Target, bacterial very short patch repair endonuclease: MDKFSTTKRSEIMAQIRAKDTKPEKIVRSLLHKMGFRFRIHRSDLPGTPDIVLPRHKTIIFVHGCFWHFHEGCKEAILPKTNTEYWREKLYKNIKRDQINNQELEKIGWNVLEIWECEIQDLRILSTKIKENIKI

Starting antibody Fv: VH: EVQLVESGGGLVQPGGSLRLSCAASGFTLEFYWIHWVRQAPGKGLEWVARIYPHRGDERYADSVKGRFTISADTSKNTAYLQMNSLRAEDTAVYYCSRLNKSRTRPQRVWGQGTLVTVSS VL: DIQMTQSPSSLSASVGDRVTITCRASQDILLRLAWYQQKPGKAPKLLIYSFLLLPSGVPSRFSGSRSGTDFTLTISSLQPEDFATYYCQQFWRGTSTFGQGTKVEIK

Predicted structure:
């Protein structure tokens, strides 16, 4: 028998999904397989990074293609309804992402962005990681 | 470091053919969009073509469609522009470039360019 | 192909002036517009990405904005090193076009 009500469980799972998404788990699994040590959920850093590699002074953000509006991705298409609302909301997300990344770079972090559409092919993902993380 | 080096430019007669090369180093060309951009003497920039080598996704400007073919050899980390049925208006410096669409470090990496002259 | 109508074709301004350059897209291109600066004999330099994002190392006097399909590059206080030709580029759905360019001359 569950220890939580259905409503309470849904709220907990929603919070977990927001910080521990399936794309994040795939990236973490690959990092572990590649021999990297990392930390997660650093809320004390700008942008609350998904994954932190302290030894490599590298931060990894795992972005959903719609919510962070990945340019050139088929998932980054504005909804047909409320188009102007979504346009402005996505513009705000884009600008916020840049500000957070610039702040992290100013205090010495290398920032790597991994997109949801990139995790489908592990050759692409592993190549991107190898080319963007210092040994 | 990321580098692109163009080669293969030269003098060619109208109706002739020429193949340009874009050798990449410092990154895996297969997973990036590679563009050709040209600039006629004293004129503005004109986008020519692009390829995403991993999927073979090719696109062309209307001005060159049917005459030019972009391709890549991932084993040589090199992109190519095959130019056929050349015209005087194709005379330009041809650049290859890679656009990094990162929000952290957006950049456009350019080669030094290679001059193509189409003249009788 | 999507047409990019850039204006003016040239302008003259004094150091310290506010300069604006406009590109109009023939259709909605969302945020898929870049601005470049090119000096004679040099490859173009990226100034603005996604119409509003300023790459590291680009001076804060440069900014970009959008109103519908009209995109604007602004130089808030023109400096001597800003004497150059400026281009916009759209890259909607895999193809691309450049504007015709704007030559900025110092009075």
């Amino acid at each position: 028998m569950d220890k939580f009500s259905t409503t309470k469980r849904s709220e907990i799972m929603a919070q977990i999904r927001a910080k521990d998404t399936k794309p994040e788990k795939i990236v973490r699994s690959l990092l572990h397989k590649m021999g990297f040590r990392f930390r997660i959920h650093r809320s004390d850093l700008p942008g609350t990074p998904d994954i932190v590699l302290p030894r490599h002074k590298t931060i990894i953000f795992v972005h959903g293609c719609f919510w962070h509006f990945h340019e050139g991705c088929k998932e980054a298409i504005l909804p047909k309804t409320n188009t102007e609302y979504w346009r402005e909301k996505l513009y705000k997300n884009i600008k916020r992402d840049q500000i957070n990344n610039q702040e992290l770079e100013k205090i010495g972090w290398n920032v790597l962005e991994i997109w949801e559409c990139e995790i489908q092919d592990l050759r692409i993902l592993s190549t991107k990681i190898k080319e963007n993380i210092k040994i | 470091e990321v580098q692109l080096v163009e080669s293969g430019g030269g003098l060619v007669q109208p109706g002739g053919s020429l193949r340009l090369s874009c050798a990449a180093s410092g990154f895996t060309l297969e997973f990036y969009w590679i563009h050709w951009v040209r600039q006629a003497p004293g004129k503005g920039l004109e986008w020519v073509a692009r390829i995403y080598p991993h999927r073979g996704d090719e696109r062309y400007a209307d001005s060159v469609k049917g005459r030019f073919t972009i391709s890549a050899d991932t084993s040589k980390n090199t992109a190519y522009l095959q130019m056929n049925s050349l015209r005087a208006e194709d005379t330009a410096v041809y650049y290859c470039s890679r656009l990094n669409k990162s929000r952290t470090r957006p950049q456009r990496v350019w080669g030094q360019g290679t001059l193509v002259t189409v003249s009788s | 192909d999507i047409q990019m109508t850039q204006s003016p074709s040239s302008l003259s301004a004094s150091v310290g002036d506010r300069v604006t350059i406009t590109c109009r897209a023939s259709q909605d291109i969302l945020l898929r517009l870049a601005w470049y600066q090119q000096k004679p004999g040099k490859a173009p330099k990226l100034l603005i990405y996604s119409f509003l994002l300023l790459p590291s190392g680009v001076p804060s006097r440069f900014s970009g904005s959008r109103s519908g399909t009209d995109f604007t590059l602004t130089i808030s206080s023109l400096q001597p090193e800003d004497f150059a030709t400026y281009y916009c580029q759209q890259f909607w759905r895999g193809t691309s076009t450049f504007g015709q360019g704007t030559k900025v001359e110092i009075k």

Residues are numbered sequentially along each chain. Antibody residues carry the prefix VH or VL, and unprefixed residues belong to the target. All structures here are computed, and each verdict on binding reflects how a predicted interface is rated, with nothing measured.

The starting Fv spans three neighbouring regions. CDR-H1 lies against a helix bearing Arg123, Ile124, Thr127 and Glu131. CDR-H3 reaches the strand residue Glu113 and the helical residues Asn101 and Glu105. VL covers the loop containing Phe69 and Glu71, together with the helical face from Arg87 to Gln98. Each mutant is made from, and compared with, the template, meaning the best design so far.

## Mutant 1: VL 30 and 53

VL p.Leu30Tyr + p.Leu53His ranks worse than the starting design. VL Leu30 packs against Phe69 and Leu78, whereas the tyrosine leaves Phe69 for Thr83. VL His53 hydrogen-bonds to Gln98 but gives up the leucine's packing on Ile94 and Lys95. Both more polar side chains thus abandon a hydrophobic partner, and either could account for the decline.

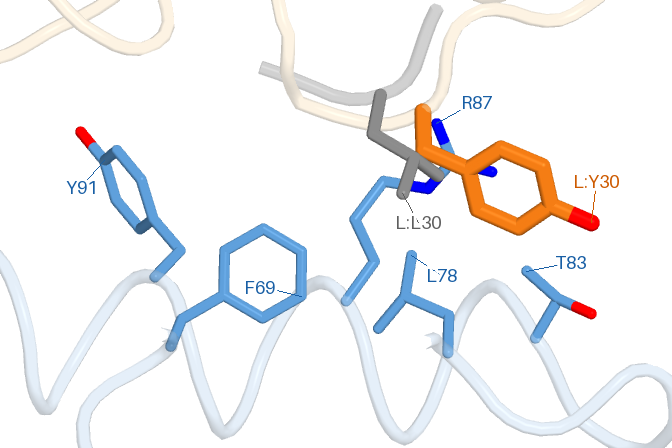
VL p.Leu30Tyr near Phe69, Leu78 and Thr83, with the old side chain gray, the new one orange and target residues blue. The close-ups each come from a single predicted structure, whose polar contacts are dashed; the text counts only contacts that most of the models share.

## Mutant 2: VH 30 and VL 31

With VH p.Glu30Ala + VL p.Leu31Lys, the design ranks far worse. No reliable binding arrangement is predicted, so only the old contacts offer clues. Alanine cannot maintain the salt bridge from VH Glu30 to Arg123, and lysine puts a charge where VL Leu31 meets the rings of Phe69 and Tyr91.

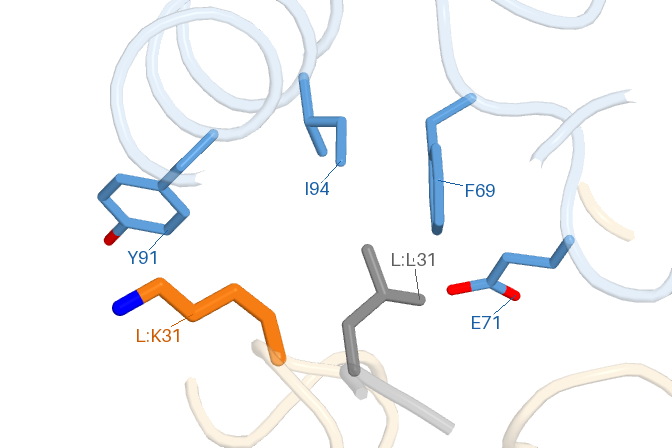
VL p.Leu31Lys beside Phe69, Glu71 and Tyr91.

## Mutant 3: VH 31 and VL 31, 51 and 56

VH p.Phe31Tyr + VL p.Leu31Trp + p.Phe51Lys + p.Ser56Ala also ranks far worse. Again the complex cannot be placed with confidence. In the template, VH Phe31 rests on Arg123, Ile124 and Thr127, both VL Leu31 and VL Phe51 contact Tyr91, and VL Ser56 only grazes Glu105. Added bulk or polarity at the three packing positions is a plausible cause.

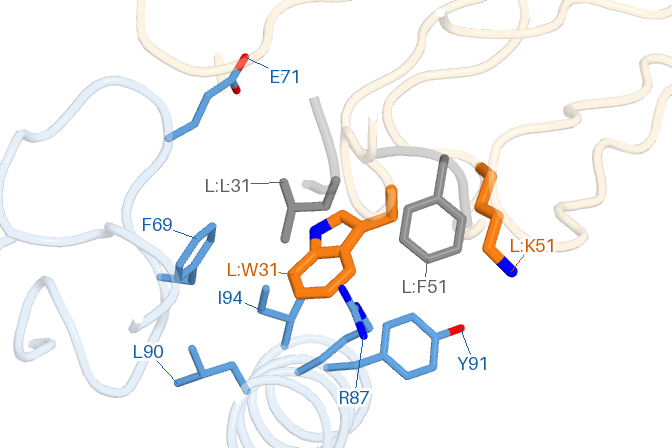
VL p.Leu31Trp + p.Phe51Lys with Phe69, Tyr91 and Ile94.

## Mutant 4: VL 49 and 51

VL p.Tyr49Phe + p.Phe51Gly leaves the ranking about the same. Removing the hydroxyl of framework residue VL Tyr49 ends its hydrogen bond to Glu71, and glycine cannot replace the ring against Tyr91. Both contacts appear dispensable, although a new hydrogen bond from VL Arg32 to the His70 backbone may compensate. The starting design remains the template.

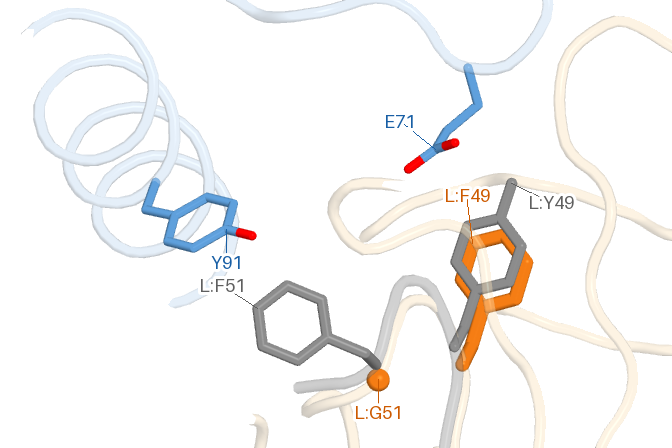
VL p.Tyr49Phe + p.Phe51Gly near Glu71 and Tyr91.

## Mutant 5: VH 31 and VL 30

VH p.Phe31Leu + VL p.Leu30Phe ranks better and becomes the template. VH Leu31 keeps Ile124 and Thr127 while exchanging Arg123 for Lys128. VL Phe30 retains Phe69 and Leu78 and extends to Arg87 and Leu90, so its ring covers more of a largely hydrophobic patch without bringing a hydroxyl into it. Either change, or both, may supply the gain.

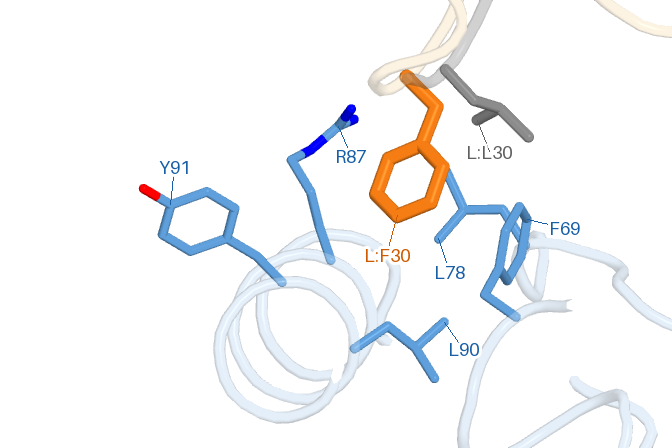
VL p.Leu30Phe among Phe69, Leu78, Arg87 and Leu90.

## Mutant 6: VL 32 and 91

The ranking barely moves with VL p.Arg32Asn + p.Phe91Lys. VL Asn32 still touches Phe69 but loses the arginine's salt bridge to Glu71. VL Lys91 forms that bridge instead, from a position that previously just brushed the glutamate. The positive charge may serve equally well from either loop. The template is kept.

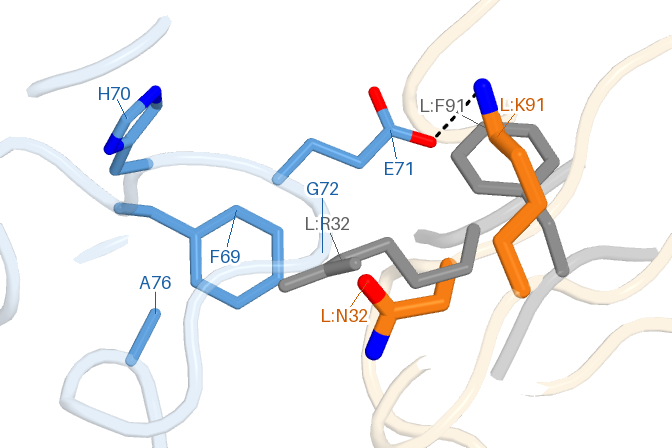
VL p.Arg32Asn + p.Phe91Lys around Phe69 and Glu71.

## Mutant 7: VL 30 and 32

VL p.Phe30Leu + p.Arg32Tyr ranks level with the template and is not adopted. Restoring leucine removes the contacts with Arg87 and Leu90. VL Tyr32 lies against Phe69 and Glu71 without a salt bridge, while VL Leu31 regains Phe69 and VL Leu53 regains Ile94. Such redistributed packing may offset the losses, which cautions against crediting VL Phe30 alone for the earlier gain.

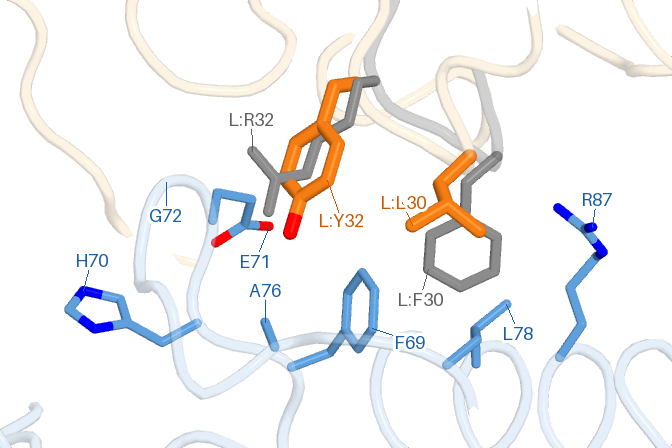
VL p.Phe30Leu + p.Arg32Tyr with Phe69, Glu71, Leu78 and Arg87.

## Mutant 8: VH 104 and VL 54

A better ranking follows VH p.Thr104Ala + VL p.Leu54Phe, and both mutations are carried forward. VH Ala104 packs on Asn101 as threonine does, and VL Phe54 is as marginal to Gln98 as leucine. At Glu71, VL Phe91 gains packing while three other VL residues lose interactions. These contacts do not explain the improvement, though a smaller side chain might let CDR-H3 settle closer.

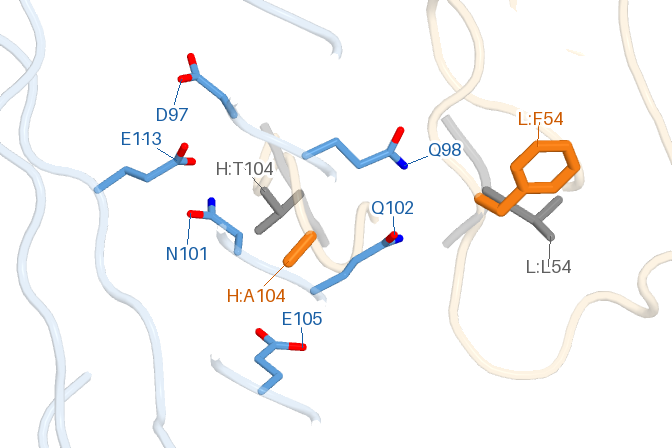
VH p.Thr104Ala + VL p.Leu54Phe near Gln98, Asn101 and Glu105.

## Mutant 9: VH 28, 99 and 104 and VL 53

VH p.Thr28Asn + p.Leu99Pro + p.Ala104Val + VL p.Leu53Phe ranks far below the template. VH Asn28 keeps the backbone hydrogen bond to Glu131 but loses the side-chain bond and the packing on Thr127. VH Val104 leaves Asn101, VH Pro99 loses a faint contact with Glu71, and VL Phe53 stays on Gln98. Proline and a branched residue may distort CDR-H3, since VH Lys101 and VH Arg103 also shed contacts.

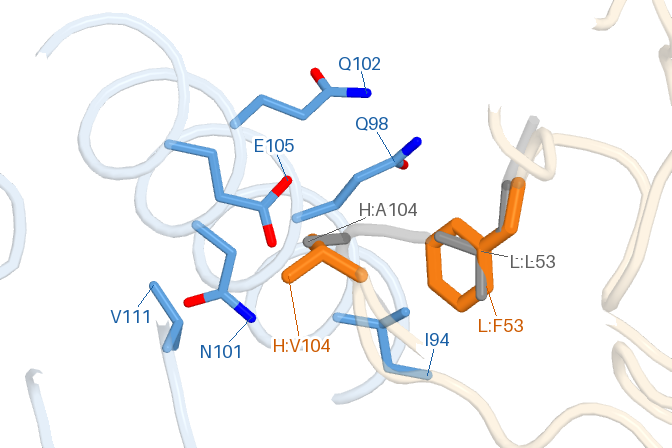
VH p.Ala104Val + VL p.Leu53Phe beside Gln98, Asn101 and Val111.

## Mutant 10: VH 53 and VL 91

VH p.Pro53Thr + VL p.Phe91Asn makes little difference to the ranking, and the template stands. Neither residue at VH 53 makes a lasting target contact. VL Asn91 loses the ring's packing on Glu71, which is either minor or balanced by gains such as a hydrogen bond from VH Tyr52 to Glu118.

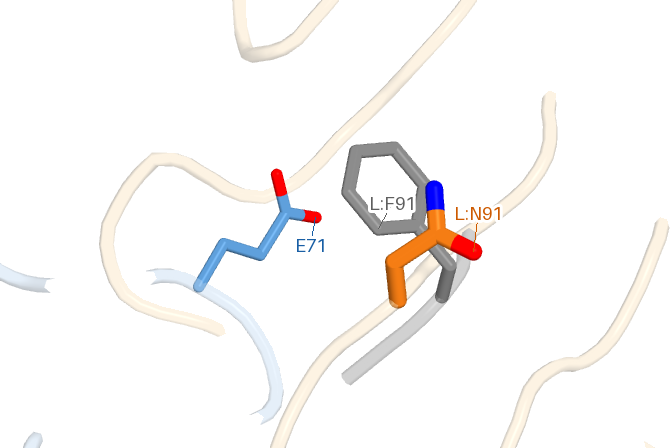
VL p.Phe91Asn next to Glu71.

## Mutant 11: VH 58 and VL 28, 31 and 51

VH p.Glu58Thr + VL p.Asp28Glu + p.Leu31Ile + p.Phe51Leu ranks better, giving a new template. VL Glu28 preserves the salt bridge with Arg87, and VL Ile31 adds Ile94 to the existing Tyr91 contact, a suitable setting for an aliphatic side chain. VL Leu51 lets go of Tyr91, and VH 58 has no persistent contact before or after.

Elsewhere, VH Tyr32 hydrogen-bonds to Glu131, VH Asn100 hydrogen-bonds to Asn132 and VH Lys101 pairs with Glu71, while VH Arg103 leaves Ile94 and the backbone of His68 and Phe69. The benefit may be spread across both chains and cannot be assigned to one mutation.

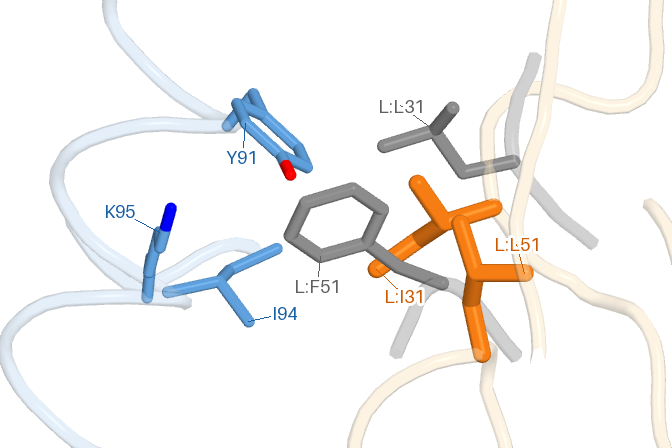
VL p.Leu31Ile + p.Phe51Leu with Tyr91, Ile94 and Lys95.

## Mutant 12: VL 53 and 54

VL p.Leu53Asp + p.Phe54Arg ranks much like the template, which is retained. VL Asp53 contacts Gln98 as leucine does, and neither residue at VL 54 engages the target consistently. This edge of the interface is probably exposed enough to accept charges.

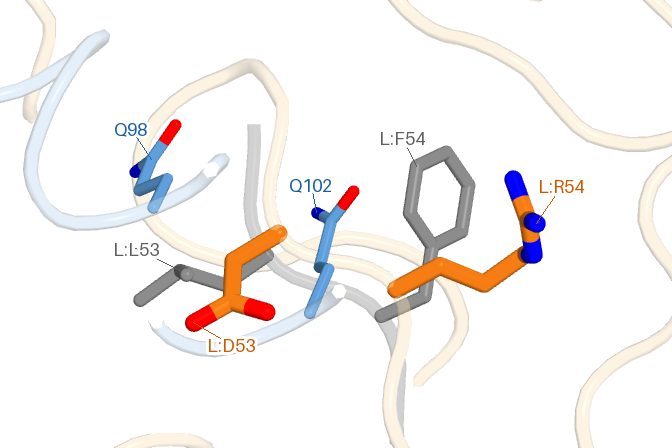
VL p.Leu53Asp + p.Phe54Arg near Gln98 and Gln102.

## Mutant 13: VH 31 and 102

The ranking becomes far worse with VH p.Leu31Trp + p.Ser102Gly. Tryptophan retains Ile124 and Thr127 but loses Lys128, and neighbouring VH Thr28 and VH Glu30 lose packing, as though the large ring displaces CDR-H1. VH Gly102 only skims the strand, lacking the serine's backbone-to-backbone hydrogen bond with Glu113. Glycine has the same backbone groups, so added flexibility is a possible reason.

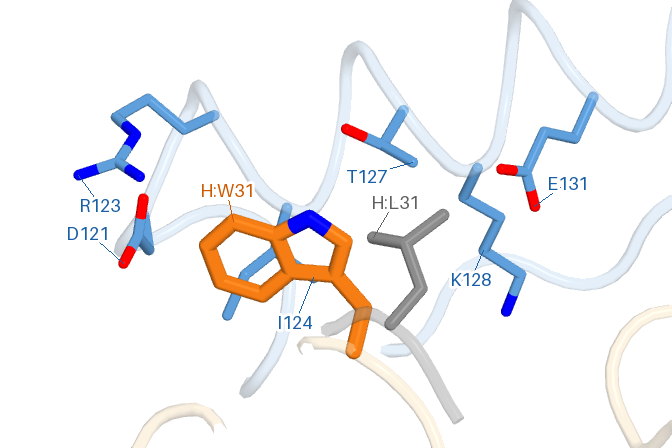
VH p.Leu31Trp against Ile124, Thr127 and Lys128.

## Mutant 14: VL 30, 31, 32 and 53

VL p.Phe30Tyr + p.Ile31Val + p.Arg32Tyr + p.Leu53Phe ranks far worse. In this template VL Phe30 contacts Phe69, Arg87, Leu90, Tyr91 and Ile94. Tyrosine keeps only Arg87 and turns toward Leu78 and Thr83, as in mutant 1, suggesting that its hydroxyl suits the patch poorly. The shorter VL Val31 loses Ile94, which VL Phe53 picks up, and VL Tyr32 trades a hydrogen bond to the Phe69 backbone for packing. The Fv also shifts on the target, breaking VH hydrogen bonds to Glu113, Glu131 and Asn132.

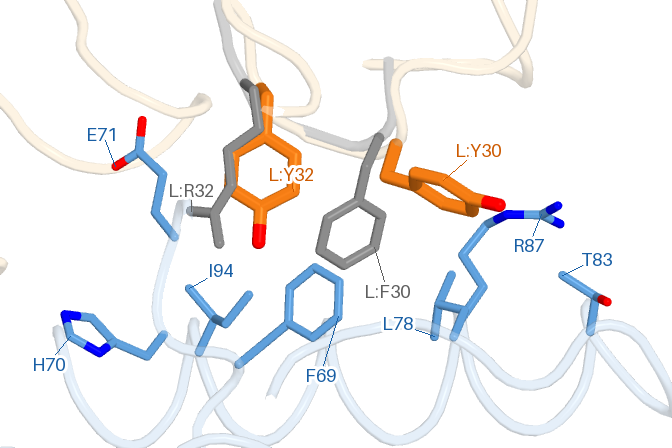
VL p.Phe30Tyr + p.Arg32Tyr with Phe69, Glu71, Leu78 and Thr83.

## Mutant 15: VH 30, 31 and 105 and VL 49

VH p.Glu30Phe + p.Leu31Tyr + p.Arg105Pro + VL p.Tyr49Trp ranks worse. Two salt bridges disappear, from VH Glu30 to Arg123 and from VH Arg105 to Glu105, and VL Trp49 scarcely reaches Glu71. VH Tyr31 keeps Ile124 and Thr127 and makes a backbone hydrogen bond to Lys128. The lost charge pairs are plausible causes, although neither is tested alone.

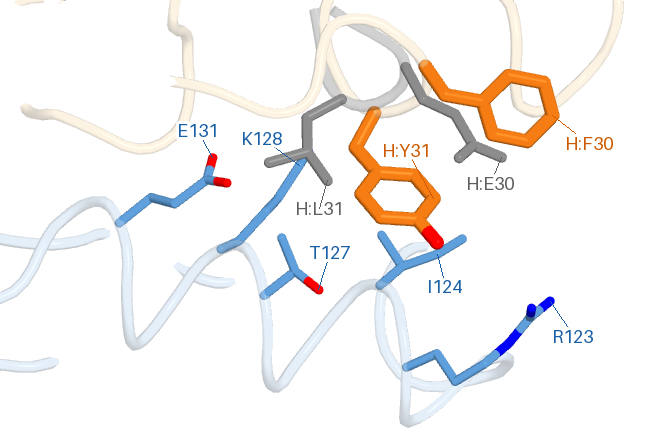
VH p.Leu31Tyr + p.Glu30Phe beside Arg123, Ile124, Thr127 and Lys128.

## Mutant 16: VL 32 and 52

VL p.Arg32Trp + p.Leu52Ile ranks about even, leaving the template in place. VL Trp32 gives up the hydrogen bond to the Phe69 backbone but spreads over Phe69, Glu71 and Ile94. VL Ile52 keeps Lys95 and the backbone hydrogen bond to Gln98, moving some packing from Gln98 to Tyr91. VH loses bonds to Glu113, Glu131 and Asn132 and gains others to the loop around Phe69, apparently a fair exchange.

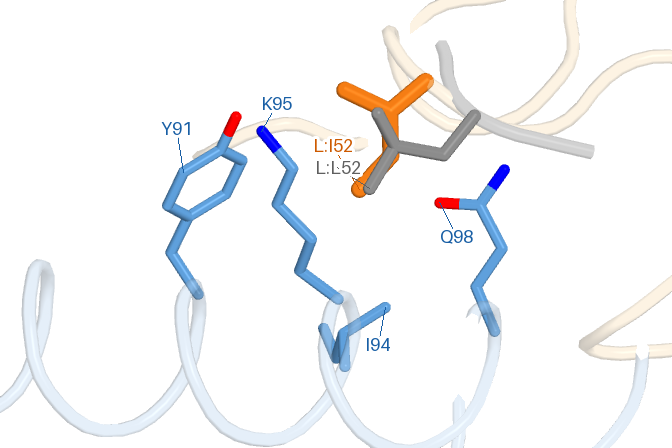
VL p.Leu52Ile with Tyr91, Lys95 and Gln98.

## Mutant 17: VL 30 and 52

VL p.Phe30Val + p.Leu52Phe ranks worse. Valine reaches only Phe69, leaving Arg87, Leu90, Tyr91 and Ile94 without the ring. VL Phe52 packs on Ile94 and Lys95 and preserves the backbone bond to Gln98. VH shows the same exchange of hydrogen bonds as in mutant 16, so the underfilled patch at VL 30 is the likelier cause.

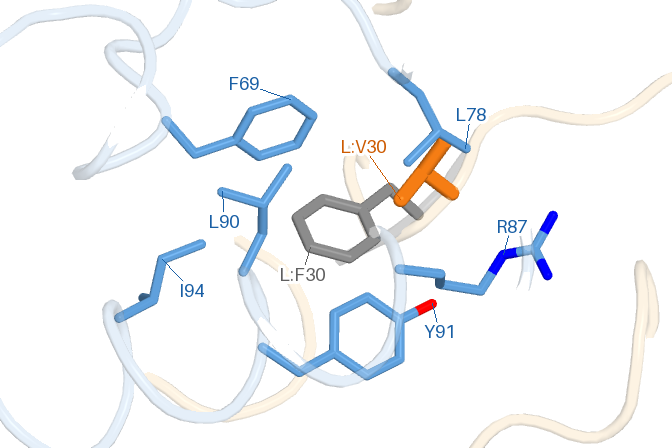
VL p.Phe30Val facing Phe69, Arg87, Leu90, Tyr91 and Ile94.

## The final design and the target's preferences

Mutant 11 is the best design overall, ranking far better than the start, with a confidently predicted interface. It carries VH p.Phe31Leu + p.Glu58Thr + p.Thr104Ala and VL p.Asp28Glu + p.Leu30Phe + p.Leu31Ile + p.Phe51Leu + p.Leu54Phe.

Final sequence: VH: EVQLVESGGGLVQPGGSLRLSCAASGFTLELYWIHWVRQAPGKGLEWVARIYPHRGDTRYADSVKGRFTISADTSKNTAYLQMNSLRAEDTAVYYCSRLNKSRARPQRVWGQGTLVTVSS VL: DIQMTQSPSSLSASVGDRVTITCRASQEIFIRLAWYQQKPGKAPKLLIYSLLLFPSGVPSRFSGSRSGTDFTLTISSLQPEDFATYYCQQFWRGTSTFGQGTKVEIK

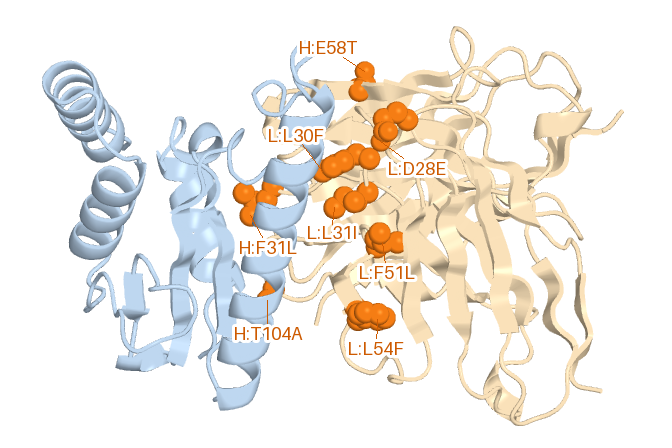
The whole final complex, with the target pale blue, the Fv pale orange and side chains that differ from the start shown as orange spheres.

Because every mutant combines mutations, preferences at single positions remain inferences. The predictions favor hydrophobic side chains of matched size at two patches. Phe69, Leu90, Tyr91 and Ile94 are best served by phenylalanine at VL 30, where leucine is tolerated, and isoleucine at VL 31. Ile124, Thr127 and Lys128 are best served by leucine at VH 31. Between the patches, serine at VH 102 and a small alanine at VH 104 accompany backbone pairing with Glu113 and Val111.

Around this packing, the favored designs keep acidic residues at VH 30 and VL 28 for Arg123 and Arg87, arginine at VH 105 for Glu105, and threonine at VH 28 for Glu131. VL 32, 51, 54 and 91 accept more variety. The predictions argue against tyrosine or valine at VL 30, lysine, tryptophan or valine at VL 31, tyrosine or tryptophan at VH 31, and glycine or proline at the tested CDR-H3 positions.